Engineer: Which surface of the target does this binder cover?

Analyst: A mostly helical face of a DUF3231 family protein from Paenibacillaceae, where nonpolar side chains lie alongside polar and charged ones. Every structure and effect here is predicted, and none is measured.

Engineer: The target sequence is: MTTVFESVKEIFSQLVDDEPEPPINVGEVMDLWKYILFIDEAKVLEQIARNTTTDTELLNLIEDAIQICNSQTKRIKQLMEELGVPIPALPEDKPKSESSSIPMGVKLTDNEIAVMLAAKLLQSTKECSRSMMEAIRFDLGLMWANFFYEQSKLGAVLKSKMRKRGWIKYPPAYHPPGMPDQ

The starting minibinder, 66 residues in three helices, is: SQSIRELFETKAEKKERMKQRKQAIKDLGKKYLAKANALEANEQMEKAGQLYFNFLDEYTEIMNKY

Predicted complex (target, then binder):
Amino acid sequence: MTTVFESVKEIFSQLVDDEPEPPINVGEVMDLWKYILFIDEAKVLEQIARNTTTDTELLNLIEDAIQICNSQTKRIKQLMEELGVPIPALPEDKPKSESSSIPMGVKLTDNEIAVMLAAKLLQSTKECSRSMMEAIRFDLGLMWANFFYEQSKLGAVLKSKMRKRGWIKYPPAYHPPGMPDQ
Amino acid sequence: SQSIRELFETKAEKKERMKQRKQAIKDLGKKYLAKANALEANEQMEKAGQLYFNFLDEYTEIMNKY
């Protein structure tokens, strides 16, 4: 059985090895294309949320989410340029604006913003995990692993805050078979 | 930032940056191989996960820098 250290050492050894990566394949290109579109469009929604919330704790979390999107988008653009892969047209940033100017009928609540962020993080982590396992190129696998880690950390913090705020809708509790009725 | 660099970077400067990045990644691999061997020799299996996440953080810093 391969130990955990044998596994991580294999990864580190591949970085020392000068063997060139295989050419990027069509699946790997599509994964880059799909993710950059998704994450940059999600960033626009996060920017809207940033303009909307007045909760300092949620605002800090949104700023972290935007920064992660910016960092991951920048990395994918650089990679696509290096590989000669066309970059799709991406949406423009939302300018900052005053929360007090938003009509109440269209103003997202903090709970709604948190649910939206949770949905984005679910989708981004699914994409990262799939793309990581599909990647044949080692450099892409590491990139996806890092992106998964970054989004997962944000997700853990968000979940903690949502539980504290009462924004979690709990499914029925599990009861082992044969438990008395309560 | 990398955005500003891409606007003003010459072809020769880009080639040198890519060379520096490749060397930094190789050095990181060597660094973390040594750390992994030391932890394994001391039977500190519980630290393997943190080692990998520390590696990922440093790898990301290199990719952001170069």

Each mutant is compared with the parent, the best design so far. What is the expected effect of A36V with Q44L?

Analyst: Binding is expected to diminish greatly. In helix 2, A36 sits against target F5, K9 and F12, while loop residue Q44 has no lasting contact. The mutant cannot be placed reliably, so crowding by valine is only a guess.

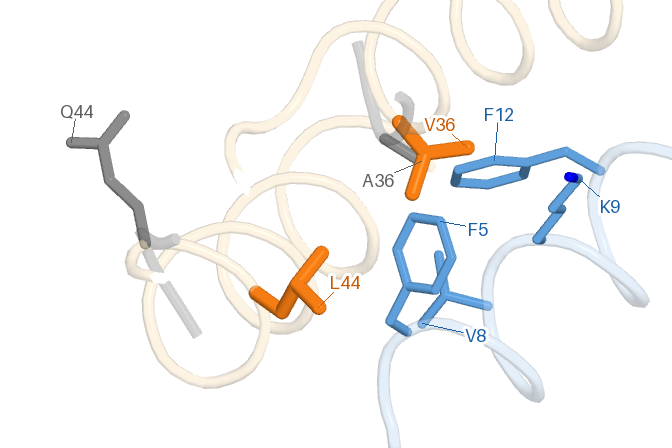
A36V and Q44L, with old side chains gray, new ones orange, and target F5, V8, K9 and F12 blue. Dashes in these pictures mark polar contacts in a single prediction; the description keeps to bonds found in a majority of the models.

Engineer: Is binding better after Q44R?

Analyst: No, it is predicted to be about unchanged. Arginine reaches target F5, but binder E40 and M45 leave that ring, and E40 loses its salt bridge to target K9. Gains and losses may cancel.

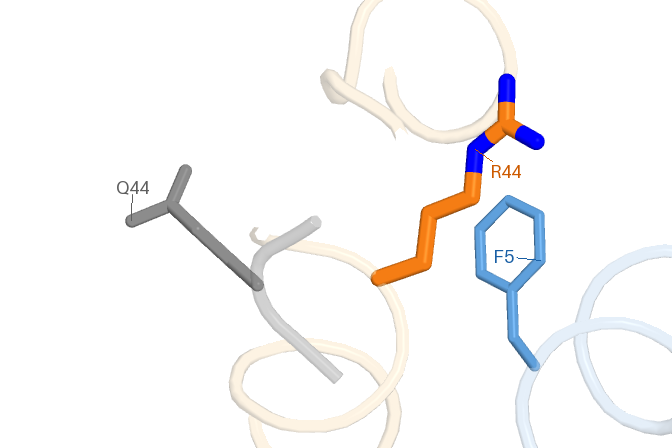
Q44R beside target F5.

Engineer: Could R21L with G29I cost the binder some grip?

Analyst: Yes, the predicted grip loosens. In helix 2, R21 forms a salt bridge with target E82, and G29 grazes target F12, L15 and V16. Leucine removes the charge and isoleucine adds bulk, but no dependable structure emerges to show which matters.

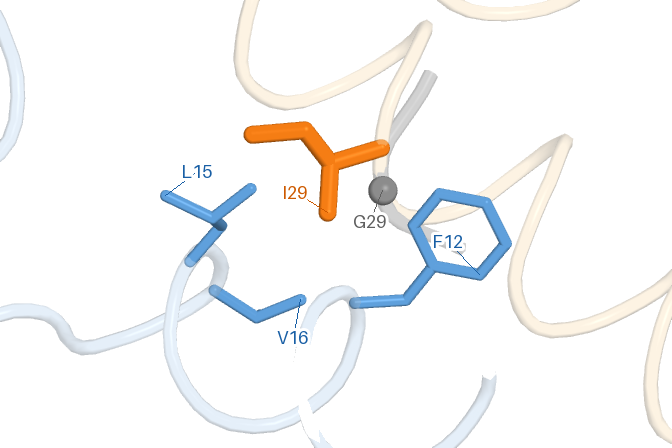
G29I beside target F12, L15 and V16.

Engineer: What should F55Q with Y66D do to binding?

Analyst: They are expected to diminish it. F55, in helix 3, rests on target F12, L15 and L142, and glutamine keeps only the first two. At the binder's end, D66 lacks the backbone hydrogen bond Y66 makes to target Q78. A polar amide probably suits that greasy patch poorly, though either swap could be responsible.

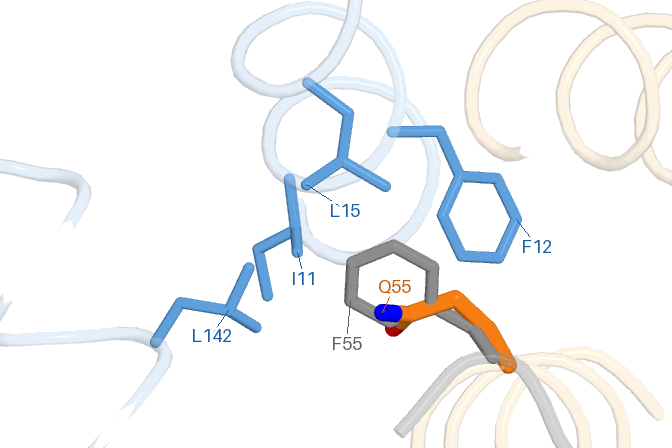
F55Q beside target I11, F12, L15 and L142.

Engineer: Is binding better after L56M, or not?

Analyst: Better, yes, by prediction, and this becomes the parent. In helix 3, leucine only brushes target L142, A145, N146 and Y149, whereas methionine settles against N146 and Y149. Its longer, flexible chain probably follows the surface more closely.

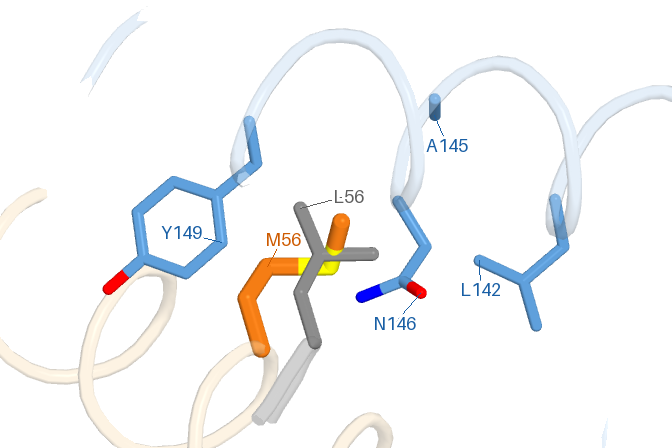
L56M beside target L142, A145, N146 and Y149.

Engineer: Could R17D, G29L, L51K and F53M together cost some grip?

Analyst: Yes, the modelled grip loosens sharply. In the parent, R17 skims target Q78, G29 lies by the target's first helix, and L51 and F53 touch target F12 and Y149 respectively. Bulk at 29 or charge at 51 could disrupt nonpolar packing, but the mutant's placement is too uncertain to tell.

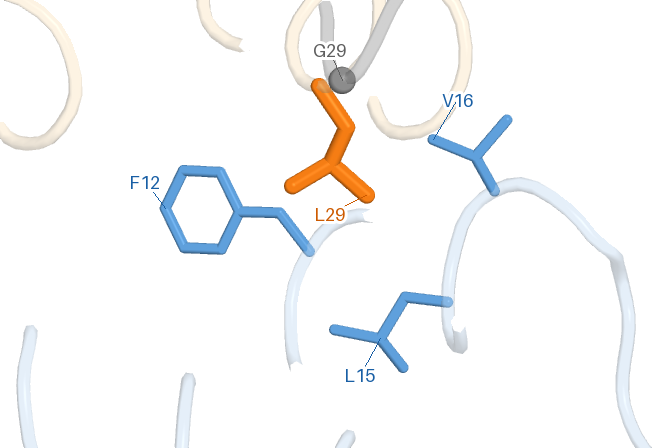
G29L beside target F12, L15 and V16.

Engineer: What is the expected effect of R21Q with I25V?

Analyst: They are expected to enhance binding, and both carry forward. In helix 2, position 21 gives up its hydrogen bond to target Q78 and salt bridge to E82, while the smaller V25 still meets target L15. Binder M18 shifts from target E82 to Q78. These contacts don't readily explain the gain.

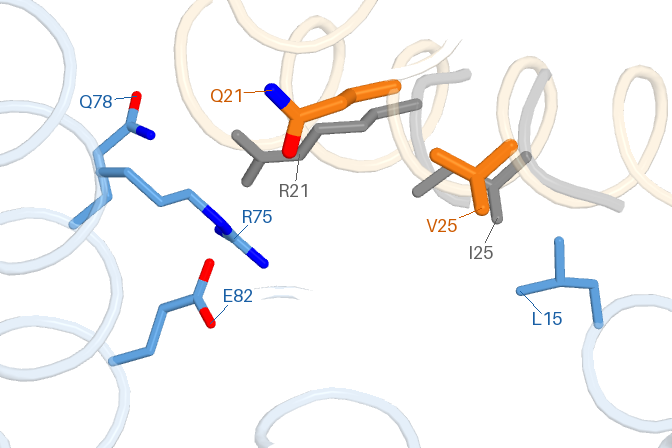
R21Q and I25V with target L15, R75, Q78 and E82.

Engineer: Does Q2K make binding better?

Analyst: No, the prediction is about unchanged. Q2, in helix 1, touches and hydrogen-bonds to target K74, while lysine finds no stable partner.

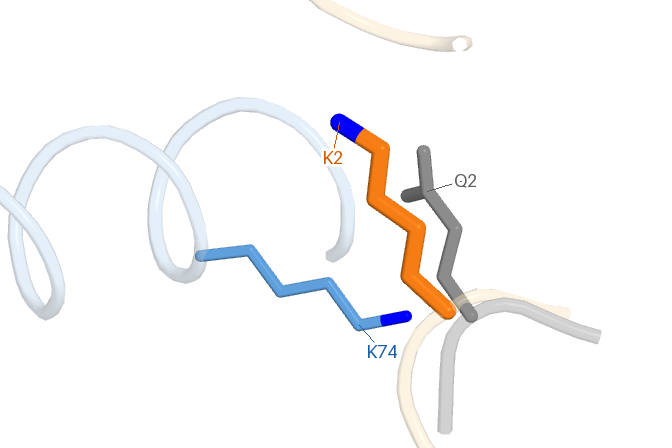
Q2K with target K74.

Engineer: Could Q2L loosen the grip?

Analyst: No, the computed grip stays much as before. Leucine also loses target K74, so that contact seems dispensable. The parent keeps Q2.

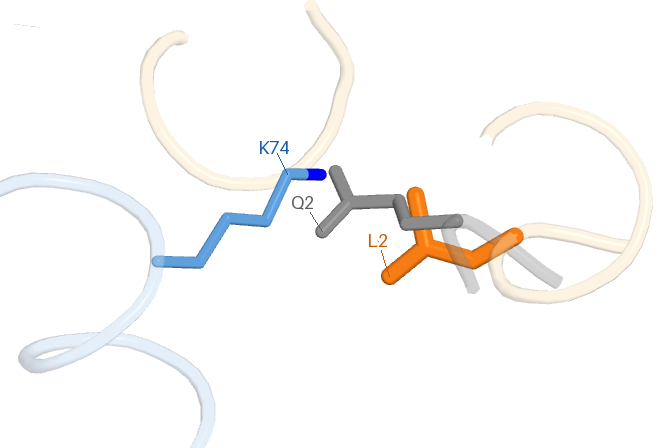
Q2L with target K74.

Engineer: How is G29T expected to affect binding?

Analyst: It is expected to diminish it greatly. Threonine presses on target F12, L15 and V16, which glycine only grazes, but binder V25, K26 and A36 lose their packing against target L15, V16 and K9 respectively. A side chain here probably wedges the helices apart, which also fits the mutants carrying isoleucine and leucine.

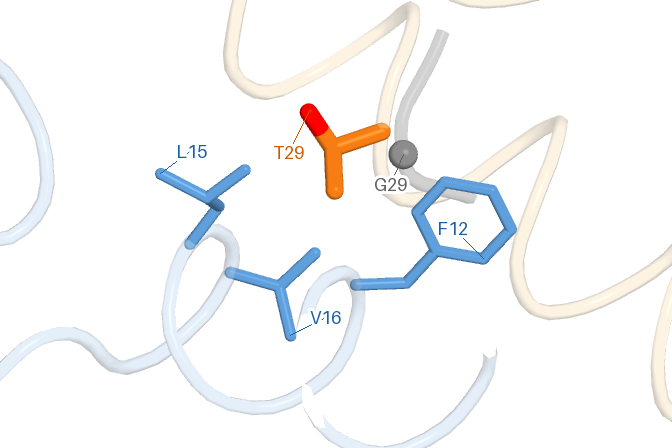
G29T beside target F12, L15 and V16.

Engineer: Is binding better after E6Q, V25Y, A36F and F55L?

Analyst: No, it is predicted to be far worse. Q6, in helix 1, slips off target K74, and Y25 trades target L15 for R75. F36 touches target F5 and V8 but loses K9 and F12, while L55 keeps only target F12, losing I11, L15 and L142. The nonpolar core looks rearranged, though no single swap can be blamed.

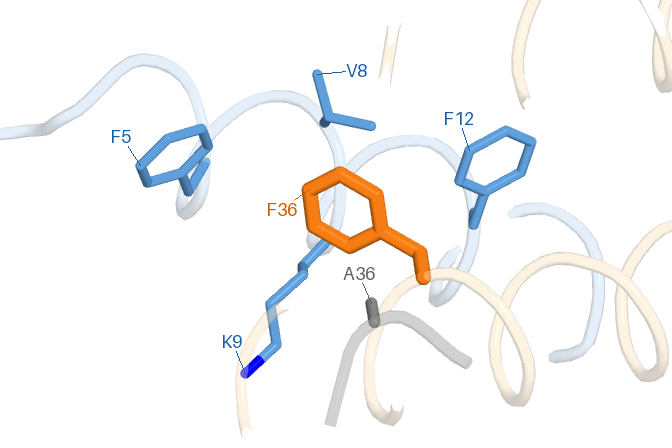
A36F beside target F5, V8, K9 and F12.

Engineer: Could A48I cost some grip?

Analyst: Yes, the predicted grip loosens. In helix 3, alanine nestles against target V4 and F5, whereas isoleucine meets F5 and V8. Binder L51 loses target F12, and binder Y52 and F55 lose target I11, suggesting that the extra bulk displaces the helix.

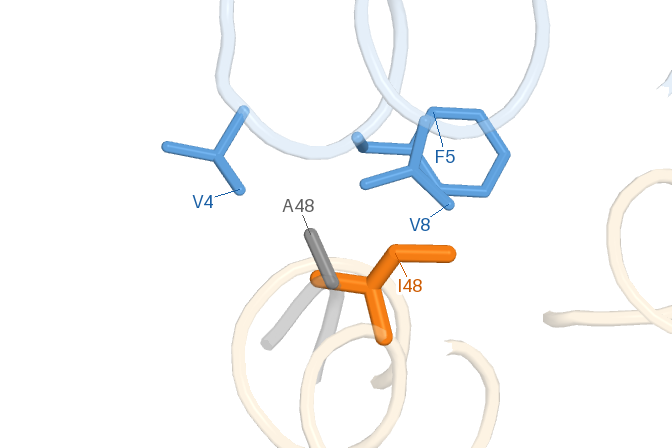
A48I beside target V4, F5 and V8.

Engineer: What is expected of M45E, E46D, F53M and N54D together?

Analyst: They are expected to enhance binding, and all join the parent. Loop residue E45 still touches target F5, M53 in helix 3 still touches target Y149, and positions 46 and 54 remain without steady partners. Elsewhere, binder L39 reaches target F5, the M56 backbone hydrogen-bonds to target N146, and T60 to target E150. The binder may seat better, but no swap earns the credit alone.

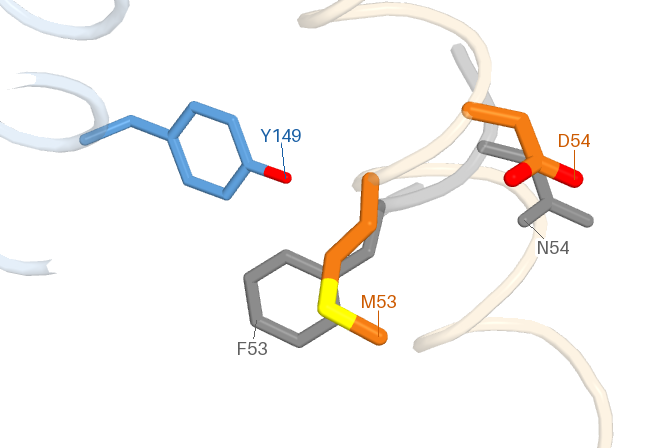
F53M and N54D with target Y149.

Engineer: Is binding better after M56F?

Analyst: No, it is predicted to be worse. Like methionine, the ring touches target L142, A145, N146 and Y149, but the backbone hydrogen bond to N146 disappears. Binder R17 also loses target Q78, and F55 loses target I11. A rigid ring probably adapts less well here.

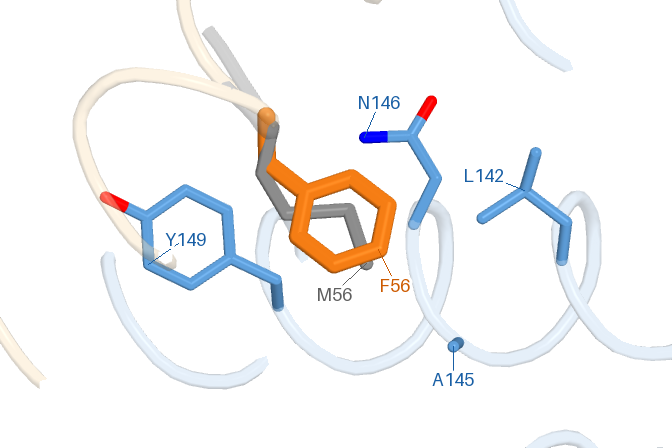
M56F beside target L142, A145, N146 and Y149.

Engineer: Could K26R cost any grip?

Analyst: No, the modelled grip stays about the same. In helix 2, either residue lies against target V16 and forms a salt bridge with target D18, so a long positive side chain seems sufficient. The parent keeps lysine.

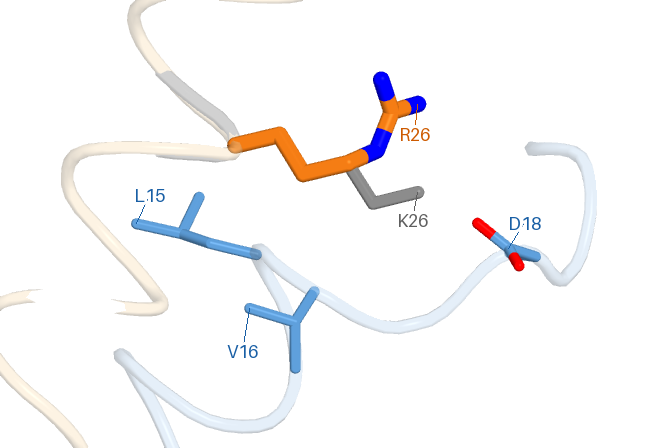
K26R beside target L15, V16 and D18.

Engineer: Which design is best overall?

Analyst: The one carrying R21Q, I25V, M45E, E46D, F53M, N54D and L56M, predicted to bind far better than the start: SQSIRELFETKAEKKERMKQQKQAVKDLGKKYLAKANALEANEQEDKAGQLYMDFMDEYTEIMNKY

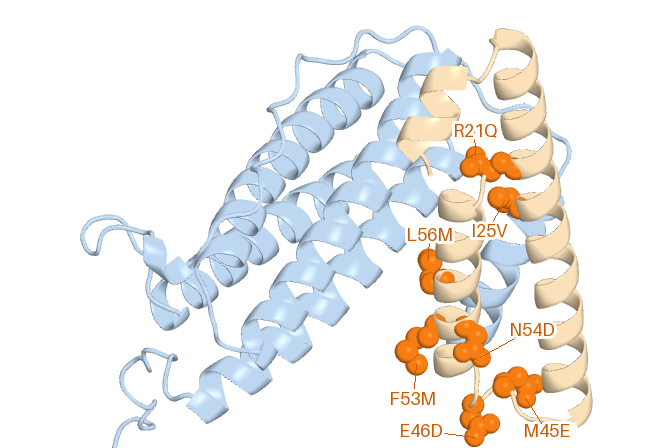
The final complex, with the target pale blue, the binder pale orange, and side chains differing from the start as orange spheres.

Engineer: What does this target want from a binder?

Analyst: The predictions favor close nonpolar packing along the target's first helix, from F5 to V16, supplied by binder V25, Y32, L33, L51, Y52 and F55. Among these they favor small residues: glycine at 29, alanine at 48 and, less certainly, alanine at 36. Against target N146 and Y149, they prefer flexible methionine at 56 to leucine or phenylalanine.

Around that core, the favored design pairs binder K26, E40 and D57 with oppositely charged target D18, K9 and K153. Binder positions 2 and 44 tolerate the single swaps tried, and 26 accepts arginine. The predictions argue against bulk at 29 or 48, even when it adds contacts, and, on the weaker evidence of combined swaps, against polar residues at 51 or 55.